Scientist: Our nanobody covers a patch of strands and loops on a dinitrogenase iron-molybdenum cofactor biosynthesis domain-containing protein from Bacteroidota.

The target sequence is: MMKKIAIPTDNNVSISDNFGKARWFKIISVEENHLETLDYIENKTHAYDPESRQSYEAIMSALKDCEVIITRNMGKGIQEELQSVNKKVIFTKEIQMDAAVDSFIRGSQTKK

The starting binder is: EVQLVESGGGLVQAGGSLRLSCVASGITKKRLVLAWYRQPPGNERDWVATIIYDEGDYADSVKGRFTVSRDNAKNTLYLQMNSLEPEDTATYYCWDDNNRIWGQGTLVTVSS

The predicted pose of the binder on its target:
């Protein structure tokens, strides 16, 4: 079964430190041991108040097919919206995109 | 099989300009995200610029001097480098994020 994962970024190098203001959501799929970049979806919340219904709706629409979000931080309102539809939010301390993705794929399986 | 070939490197005086090209062949996947990296002599490979669709983002050290662009009809990624400094001396590599492949590199030497 394919899992689709969303990651906020401006440049595909680092994970945005502000989920709501990232320019892009990078969409990747993980199926067993396969990682594939599927798309980059523009985050259109720039035109809205980050706590507005319109911002939440834009984010929910952009991520409707994703099961998992990996982010450095996230506002409580949008986190609750995502969790209400069974999306999993994973908080990472990694700043670099490649490190965060590697850590997620390997998880605790490769501690040494 | 996807291959990337960089060209346009060479010796240039400080203050000069160069335009790098990266031509792709054997394309089998969408090319949504392309990037330039550079490896100064004796140093690690550093991110320079990323283009997502047609939107560019840049490392702080090159903002305002370098411009990334693409011509999708020619499967070519460009890096316009202006106001070159000796610190820009490096081997420049293109990266195709969707196909997950590096080019072989082109050397840029900036003399004082």
């Amino acid at each position: 079964m394919m899992k689709k994962i969303a990651i906020p970024t401006d440049n595909n190098v680092s994970i945005s430190d502000n989920f709501g203001k990232a320019r892009w959501f990078k969409i990747i799929s993980v199926e067993e041991n396969h990682l594939e970049t599927l798309d980059y979806i523009e985050n259109k919340t720039h035109a809205y108040d980050p706590e507005s219904r319109q911002s939440y709706e834009a984010i929910m629409s952009a991520l409707k097919d994703c099961e998992v979000i990996i982010t450095r931080n996230m506002g409580k309102g949008i986190q609750e919206e995502l969790q209400s539809v069974n999306k999993k939010v994973i908080f990472t301390k990694e700043i670099q995109m490649d490190a965060a993705v590697d850590s997620f794929i390997r998880g605790s399986q490769t501690k040494k | 099989e996807v291959q990337l070939v960089e060209s346009g490197g060479g010796l240039v005086q400080a203050g000069g300009s160069l335009r790098l090209s990266c031509v792709a062949s054997g394309i089998t996947k969408k090319r949504l995200v392309l990037a330039w990296y550079r490896q100064p002599p004796g140093n690690e490979r550093d991110w320079v610029a990323t283009i997502i669709y047609d939107e560019g983002d840049y490392a702080d050290s090159v903002k305002g001097r370098f411009t990334v662009s693409r011509d999708n009809a020619k499967n070519t990624l460009y890096l316009q480098m202006n106001s070159l400094e000796p610190e820009d001396t490096a081997t420049y590599y293109c990266w195709d994020d969707n196909n997950r492949i590096w080019g072989q590199g082109t050397l840029v030497t900036v003399s004082s």

Numbering runs sequentially along each chain. What does that surface offer?

Colleague: The target's strands present aromatic W24 and Y40 and acidic D39, while its loops supply D10, N11, N12, V13 and R23. All structures and outcomes here are computed predictions, so real binding may differ.

Scientist: Does the binder bind better with L32F+D57H?

Colleague: No, it is predicted to bind worse. The binder's L32, in CDR1, rests against target D39 and Y40, and its D57, in CDR2, hydrogen-bonds to target N11. The new rings may fit poorly, but the variant has no reliable pose to show how.

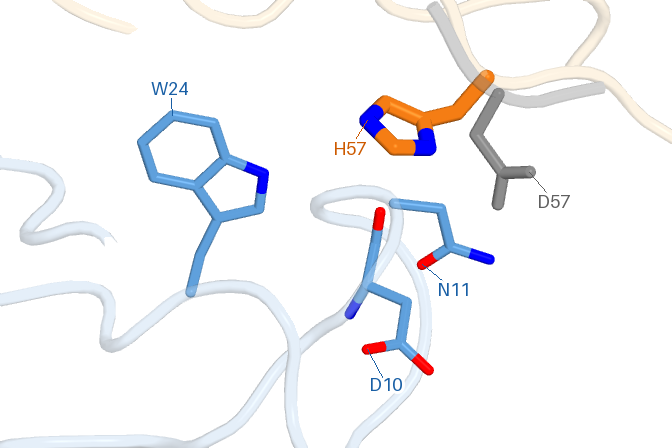
D57H near target D10, N11 and W24, with the old side chain gray, the new one orange and target residues blue. Each close-up shows one of several predicted models, with close polar atoms joined by dashes; a bond that most other predictions lack is treated as absent in the text.

Scientist: Would you expect L32R+D97N to loosen its hold?

Colleague: No, the predicted hold is about the same, so the starting binder stays. R32 forms a salt bridge with target D39. In CDR3, N97 keeps the aspartate's hydrogen bond to target N12 but loses its bond to Y40 and salt bridge to K26. Binder Y53 also leaves Y40, and binder D57 nears the like-charged D10. Gains and losses may cancel.

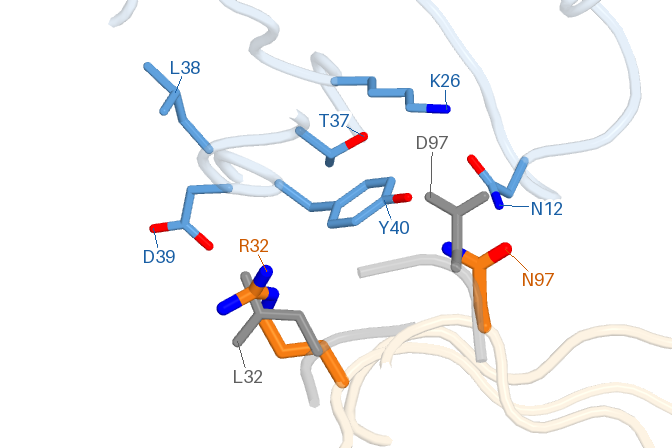
L32R+D97N with target N12, K26, D39 and Y40.

Scientist: How do you rate E55D+G56Y for binding?

Colleague: Harmful, going by the prediction. In CDR2, E55 pairs with target R23 and lies against W24, while G56 only grazes R23. Aspartate may fall short, or tyrosine may strain a loop suited to glycine; the placement is too uncertain to tell.

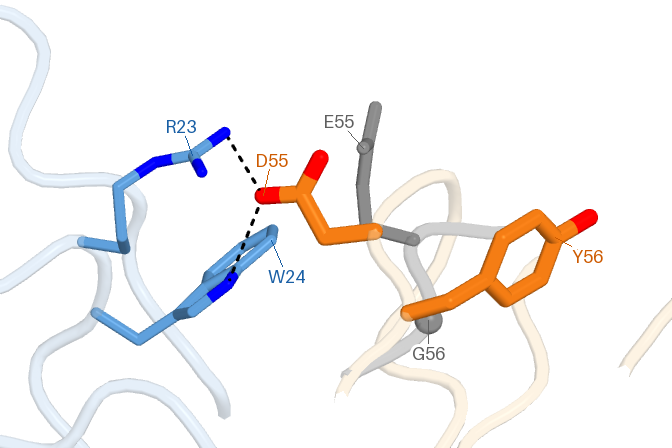
E55D+G56Y beside target R23 and W24.

Scientist: Is I52W+D97S a gain-of-binding variant?

Colleague: No, a large loss is predicted, with no dependable pose. The binder's I52, in CDR2, nestles among target N11, W24 and Y40, where tryptophan may be too bulky. Serine also removes the charge that pairs with target K26.

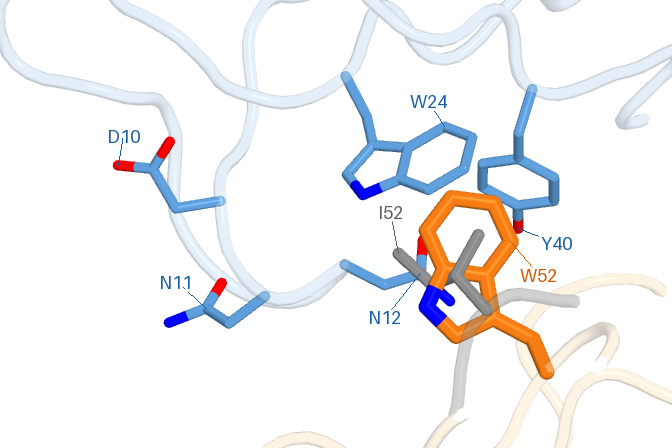
I52W among target N11, W24 and Y40.

Scientist: Which binds more tightly, I52Y+D97Q or the best design so far?

Colleague: The best design so far, by a wide predicted margin. Tyrosine could crowd I52's site, and glutamine lengthens and neutralizes the side chain that bonds to target N12 and Y40. The new contacts are uncertain.

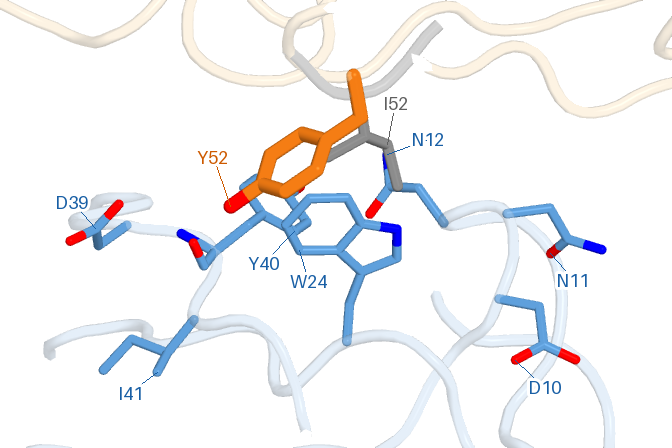
I52Y laid onto the earlier pose, near target N11, W24 and Y40.

Scientist: Does I52W+D57H improve binding?

Colleague: No, modelled binding is worse, and the pose is unresolved. Both original residues touch target N11, so two larger rings might disrupt the fit around it.

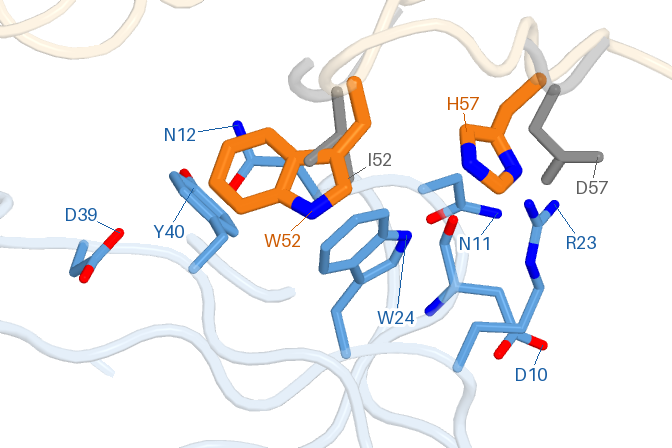
I52W+D57H laid onto the earlier pose, near target D10, N11, W24 and Y40.

Scientist: Would I52V+Y53I loosen the hold?

Colleague: Yes, greatly, the prediction says. The binder's Y53 lies against target W24 and Y40 and hydrogen-bonds to D39. Isoleucine lacks both its ring and its hydroxyl, while valine trims position 52. Lost packing is plausible, though no clear pose confirms it.

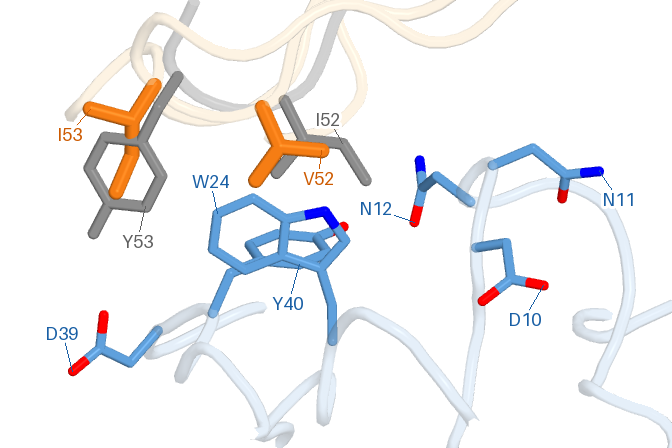
I52V+Y53I facing target N11, W24, D39 and Y40.

Scientist: What is your rating of G56Y+D97N?

Colleague: Very harmful, with no settled pose in the prediction. D97N appears in the roughly neutral step with L32R, so suspicion falls on replacing the flexible glycine near target R23. However, R32 may have been compensating there.

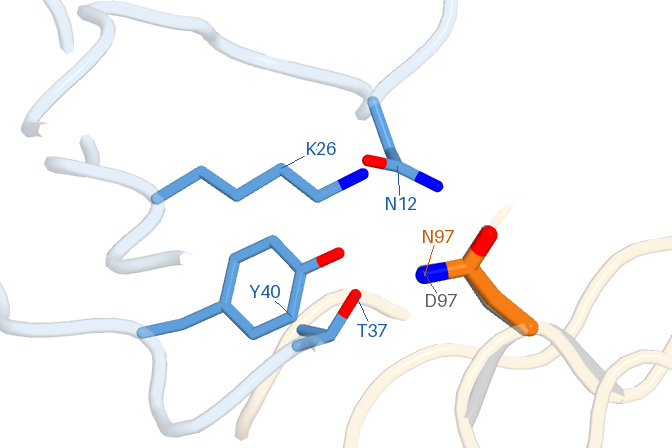
D97N laid onto the earlier pose, near target N12, K26 and Y40.

Scientist: Should I52M+Y53P count as gaining binding?

Colleague: No, it is expected to lose a great deal. Methionine swaps a branched side chain for a flexible one. Proline cannot make tyrosine's bond to target D39 and may bend CDR2. With the pose uncertain, either could be responsible.

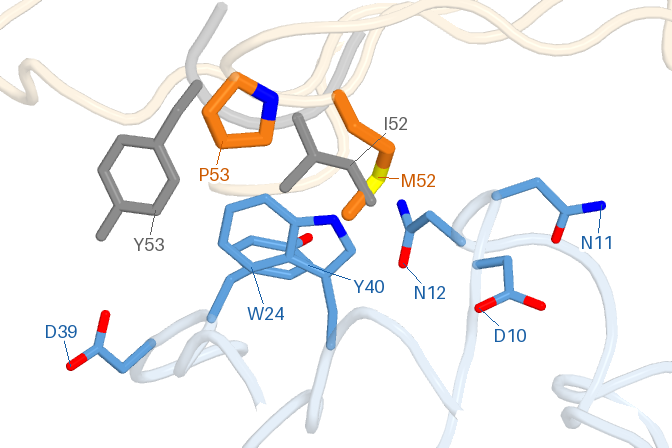
I52M+Y53P near target N11, W24, D39 and Y40.

Scientist: Compare E55D+D57G with the best design so far. Which holds tighter?

Colleague: The best design so far, as modelled. Glycine removes the side chain that meets target N11, and aspartate shortens the reach toward R23 and W24. The variant lacks a trustworthy pose, so these remain possible causes.

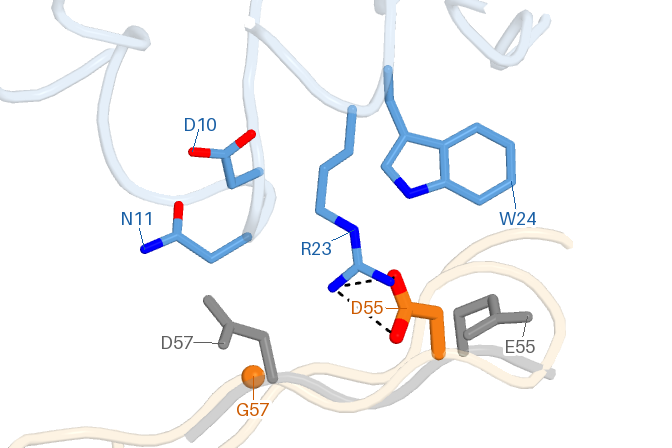
E55D+D57G beside target N11, R23 and W24.

Scientist: Does the binder do better with L32I+E55Q?

Colleague: Yes, predicted binding is far better, and this becomes the best design so far. I32 keeps leucine's contact with target Y40 but leaves D39. Q55 still lies against W24 and trades the salt bridge to R23 for a hydrogen bond. Binder D57 now sits near target D10. Shedding a negative charge might suit this partly acidic surface, but the contacts don't explain so large a gain or assign it to either change.

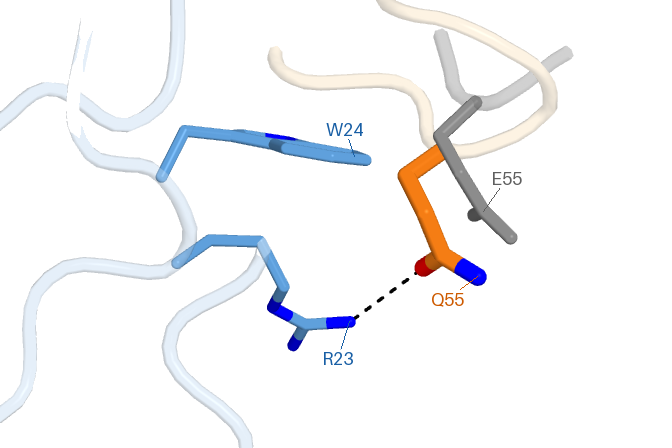
E55Q beside target R23 and W24.

Scientist: On that design, would you expect V33T+D97W to loosen the hold?

Colleague: Yes, the predicted hold is much weaker, with no convincing pose. In CDR1, V33 presses against target N12 and Y40, and threonine makes that contact more polar. D97 by now bonds only to N12, a link that bulky tryptophan may disrupt.

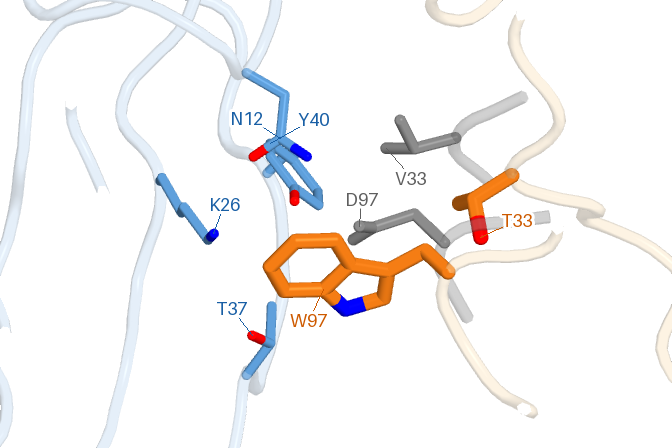
V33T+D97W laid onto the earlier pose, near target N12 and Y40.

Scientist: How does D57Y+D97H rate?

Colleague: Very harmful, the prediction suggests, and the pose is unclear. Tyrosine removes a negative charge near target D10, but may also break D57's hydrogen bond to N11. Histidine simultaneously alters the partner of target N12.

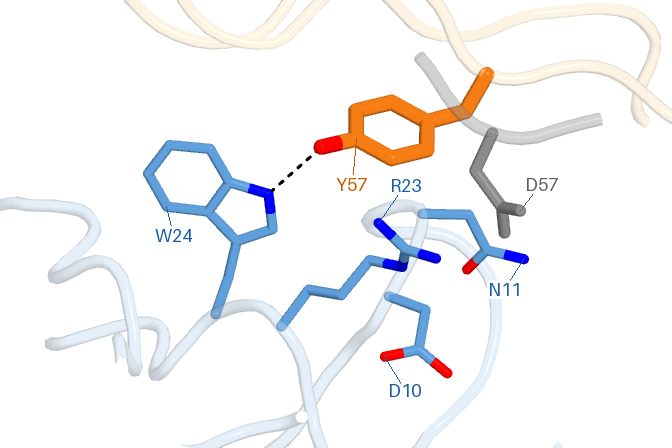
D57Y near target D10, N11, R23 and W24.

Scientist: Is D97H+N98M a gain-of-binding variant?

Colleague: Yes, it gains predicted binding and becomes the best design so far. H97 preserves the hydrogen bond to target N12. N98 in CDR3 has no lasting contact, whereas M98 reaches target T37. That added packing may help, though neither change is tested alone. Histidine's fit here also points to D57Y as the likelier problem in the previous step.

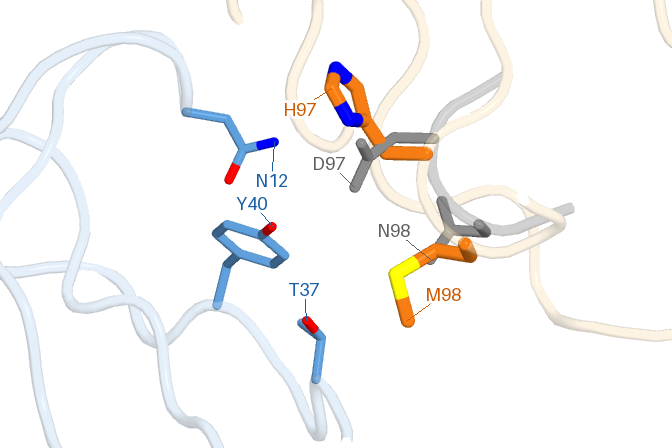
D97H+N98M with target N12, T37 and Y40.

Scientist: Which binds more tightly, that design or its I52L+G56A variant?

Colleague: That design, by far, in the prediction; the variant finds no firm pose. Leucine matches isoleucine's size but branches differently, perhaps spoiling the fit among target N11, W24 and Y40. G56 makes no steady contact, so alanine might act through loop shape.

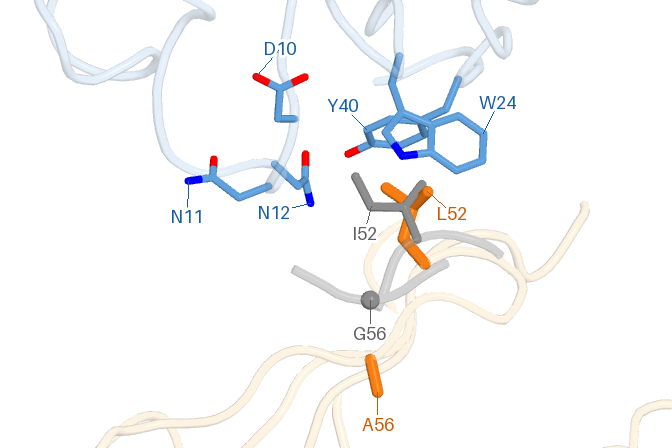
I52L+G56A near target N11, W24 and Y40.

Scientist: Is binding better with I52L+G56E?

Colleague: No, it is predicted to be far worse. L52 keeps target W24 and Y40 but loses N11, and E56 finds no steady partner. Binder Y53 loses its bond to D39 and contact with Y40. Binder D54 gains a salt bridge to R23, Q55 bonds to W24, and D57's charge no longer sits near D10, but these apparently cannot compensate.

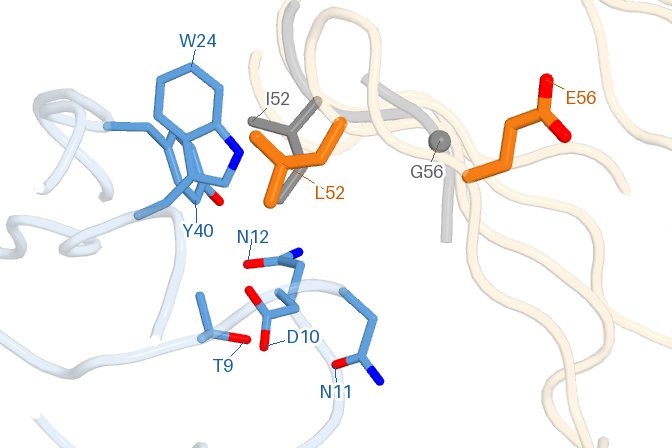
I52L+G56E near target D10, N11, W24 and Y40.

Scientist: Would T50D+H97Y loosen the hold?

Colleague: Yes, sharply, as modelled, leaving the pose in doubt. In CDR2, T50 touches target N11 and hydrogen-bonds to its backbone. Aspartate replaces that hydroxyl with a charge, and tyrosine may be too long to keep H97's bond to target N12.

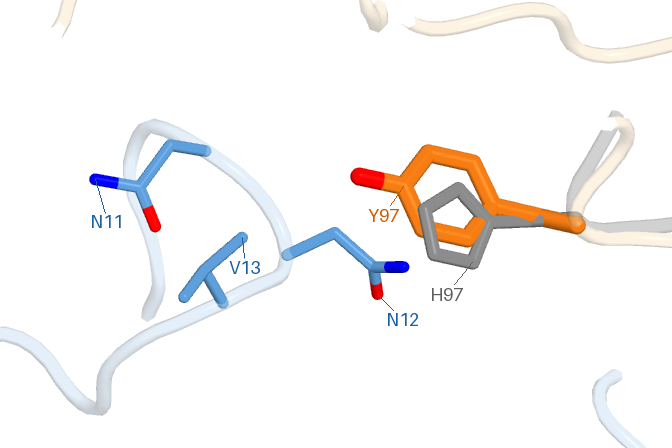
H97Y laid onto the earlier pose, near target N11, N12 and V13.

Scientist: Which design comes out best overall?

Colleague: The one carrying L32I+E55Q+D97H+N98M. It has a confidently modelled interface and is predicted to bind far better than the starting binder.

Its sequence is: EVQLVESGGGLVQAGGSLRLSCVASGITKKRIVLAWYRQPPGNERDWVATIIYDQGDYADSVKGRFTVSRDNAKNTLYLQMNSLEPEDTATYYCWDHMNRIWGQGTLVTVSS

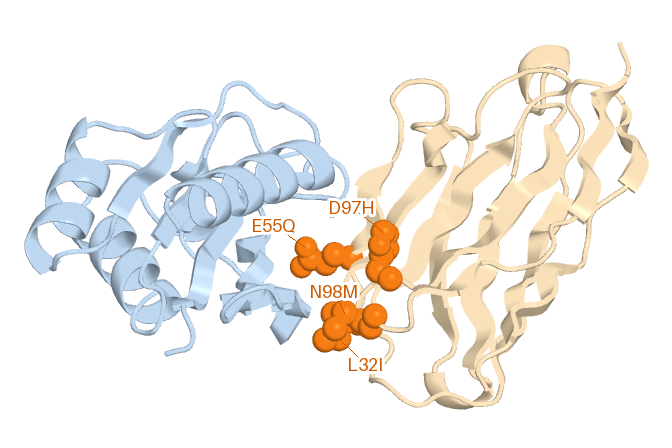
The final complex, with the target pale blue, the binder pale orange and side chains that differ from the start as orange spheres.

Scientist: So what does this target want from a binder?

Colleague: The predictions favor close packing on target W24 and Y40. Binder I52 and Y53 touch both, with Y53 also bonding to D39, while the branched, nonpolar I32 and V33 add cover on Y40. Neutral Q55 lies against W24, though its bond to R23 is absent from the final model, and M98 extends the packing to T37.

The target's N11 and N12 appear to want hydrogen-bonding partners: binder T50 and D57 for N11, and a modestly sized polar residue such as H97 for N12. Framework W47 rests against target N11 and V13. The starting salt bridges to R23 and K26 seem dispensable.

The predictions argue against replacing binder I52, Y53, G56 or D57, shortening position 55 to aspartate, or putting tryptophan or tyrosine at 97. Every such variant fares worse, although each carries a second change, so blame on any single position remains an inference.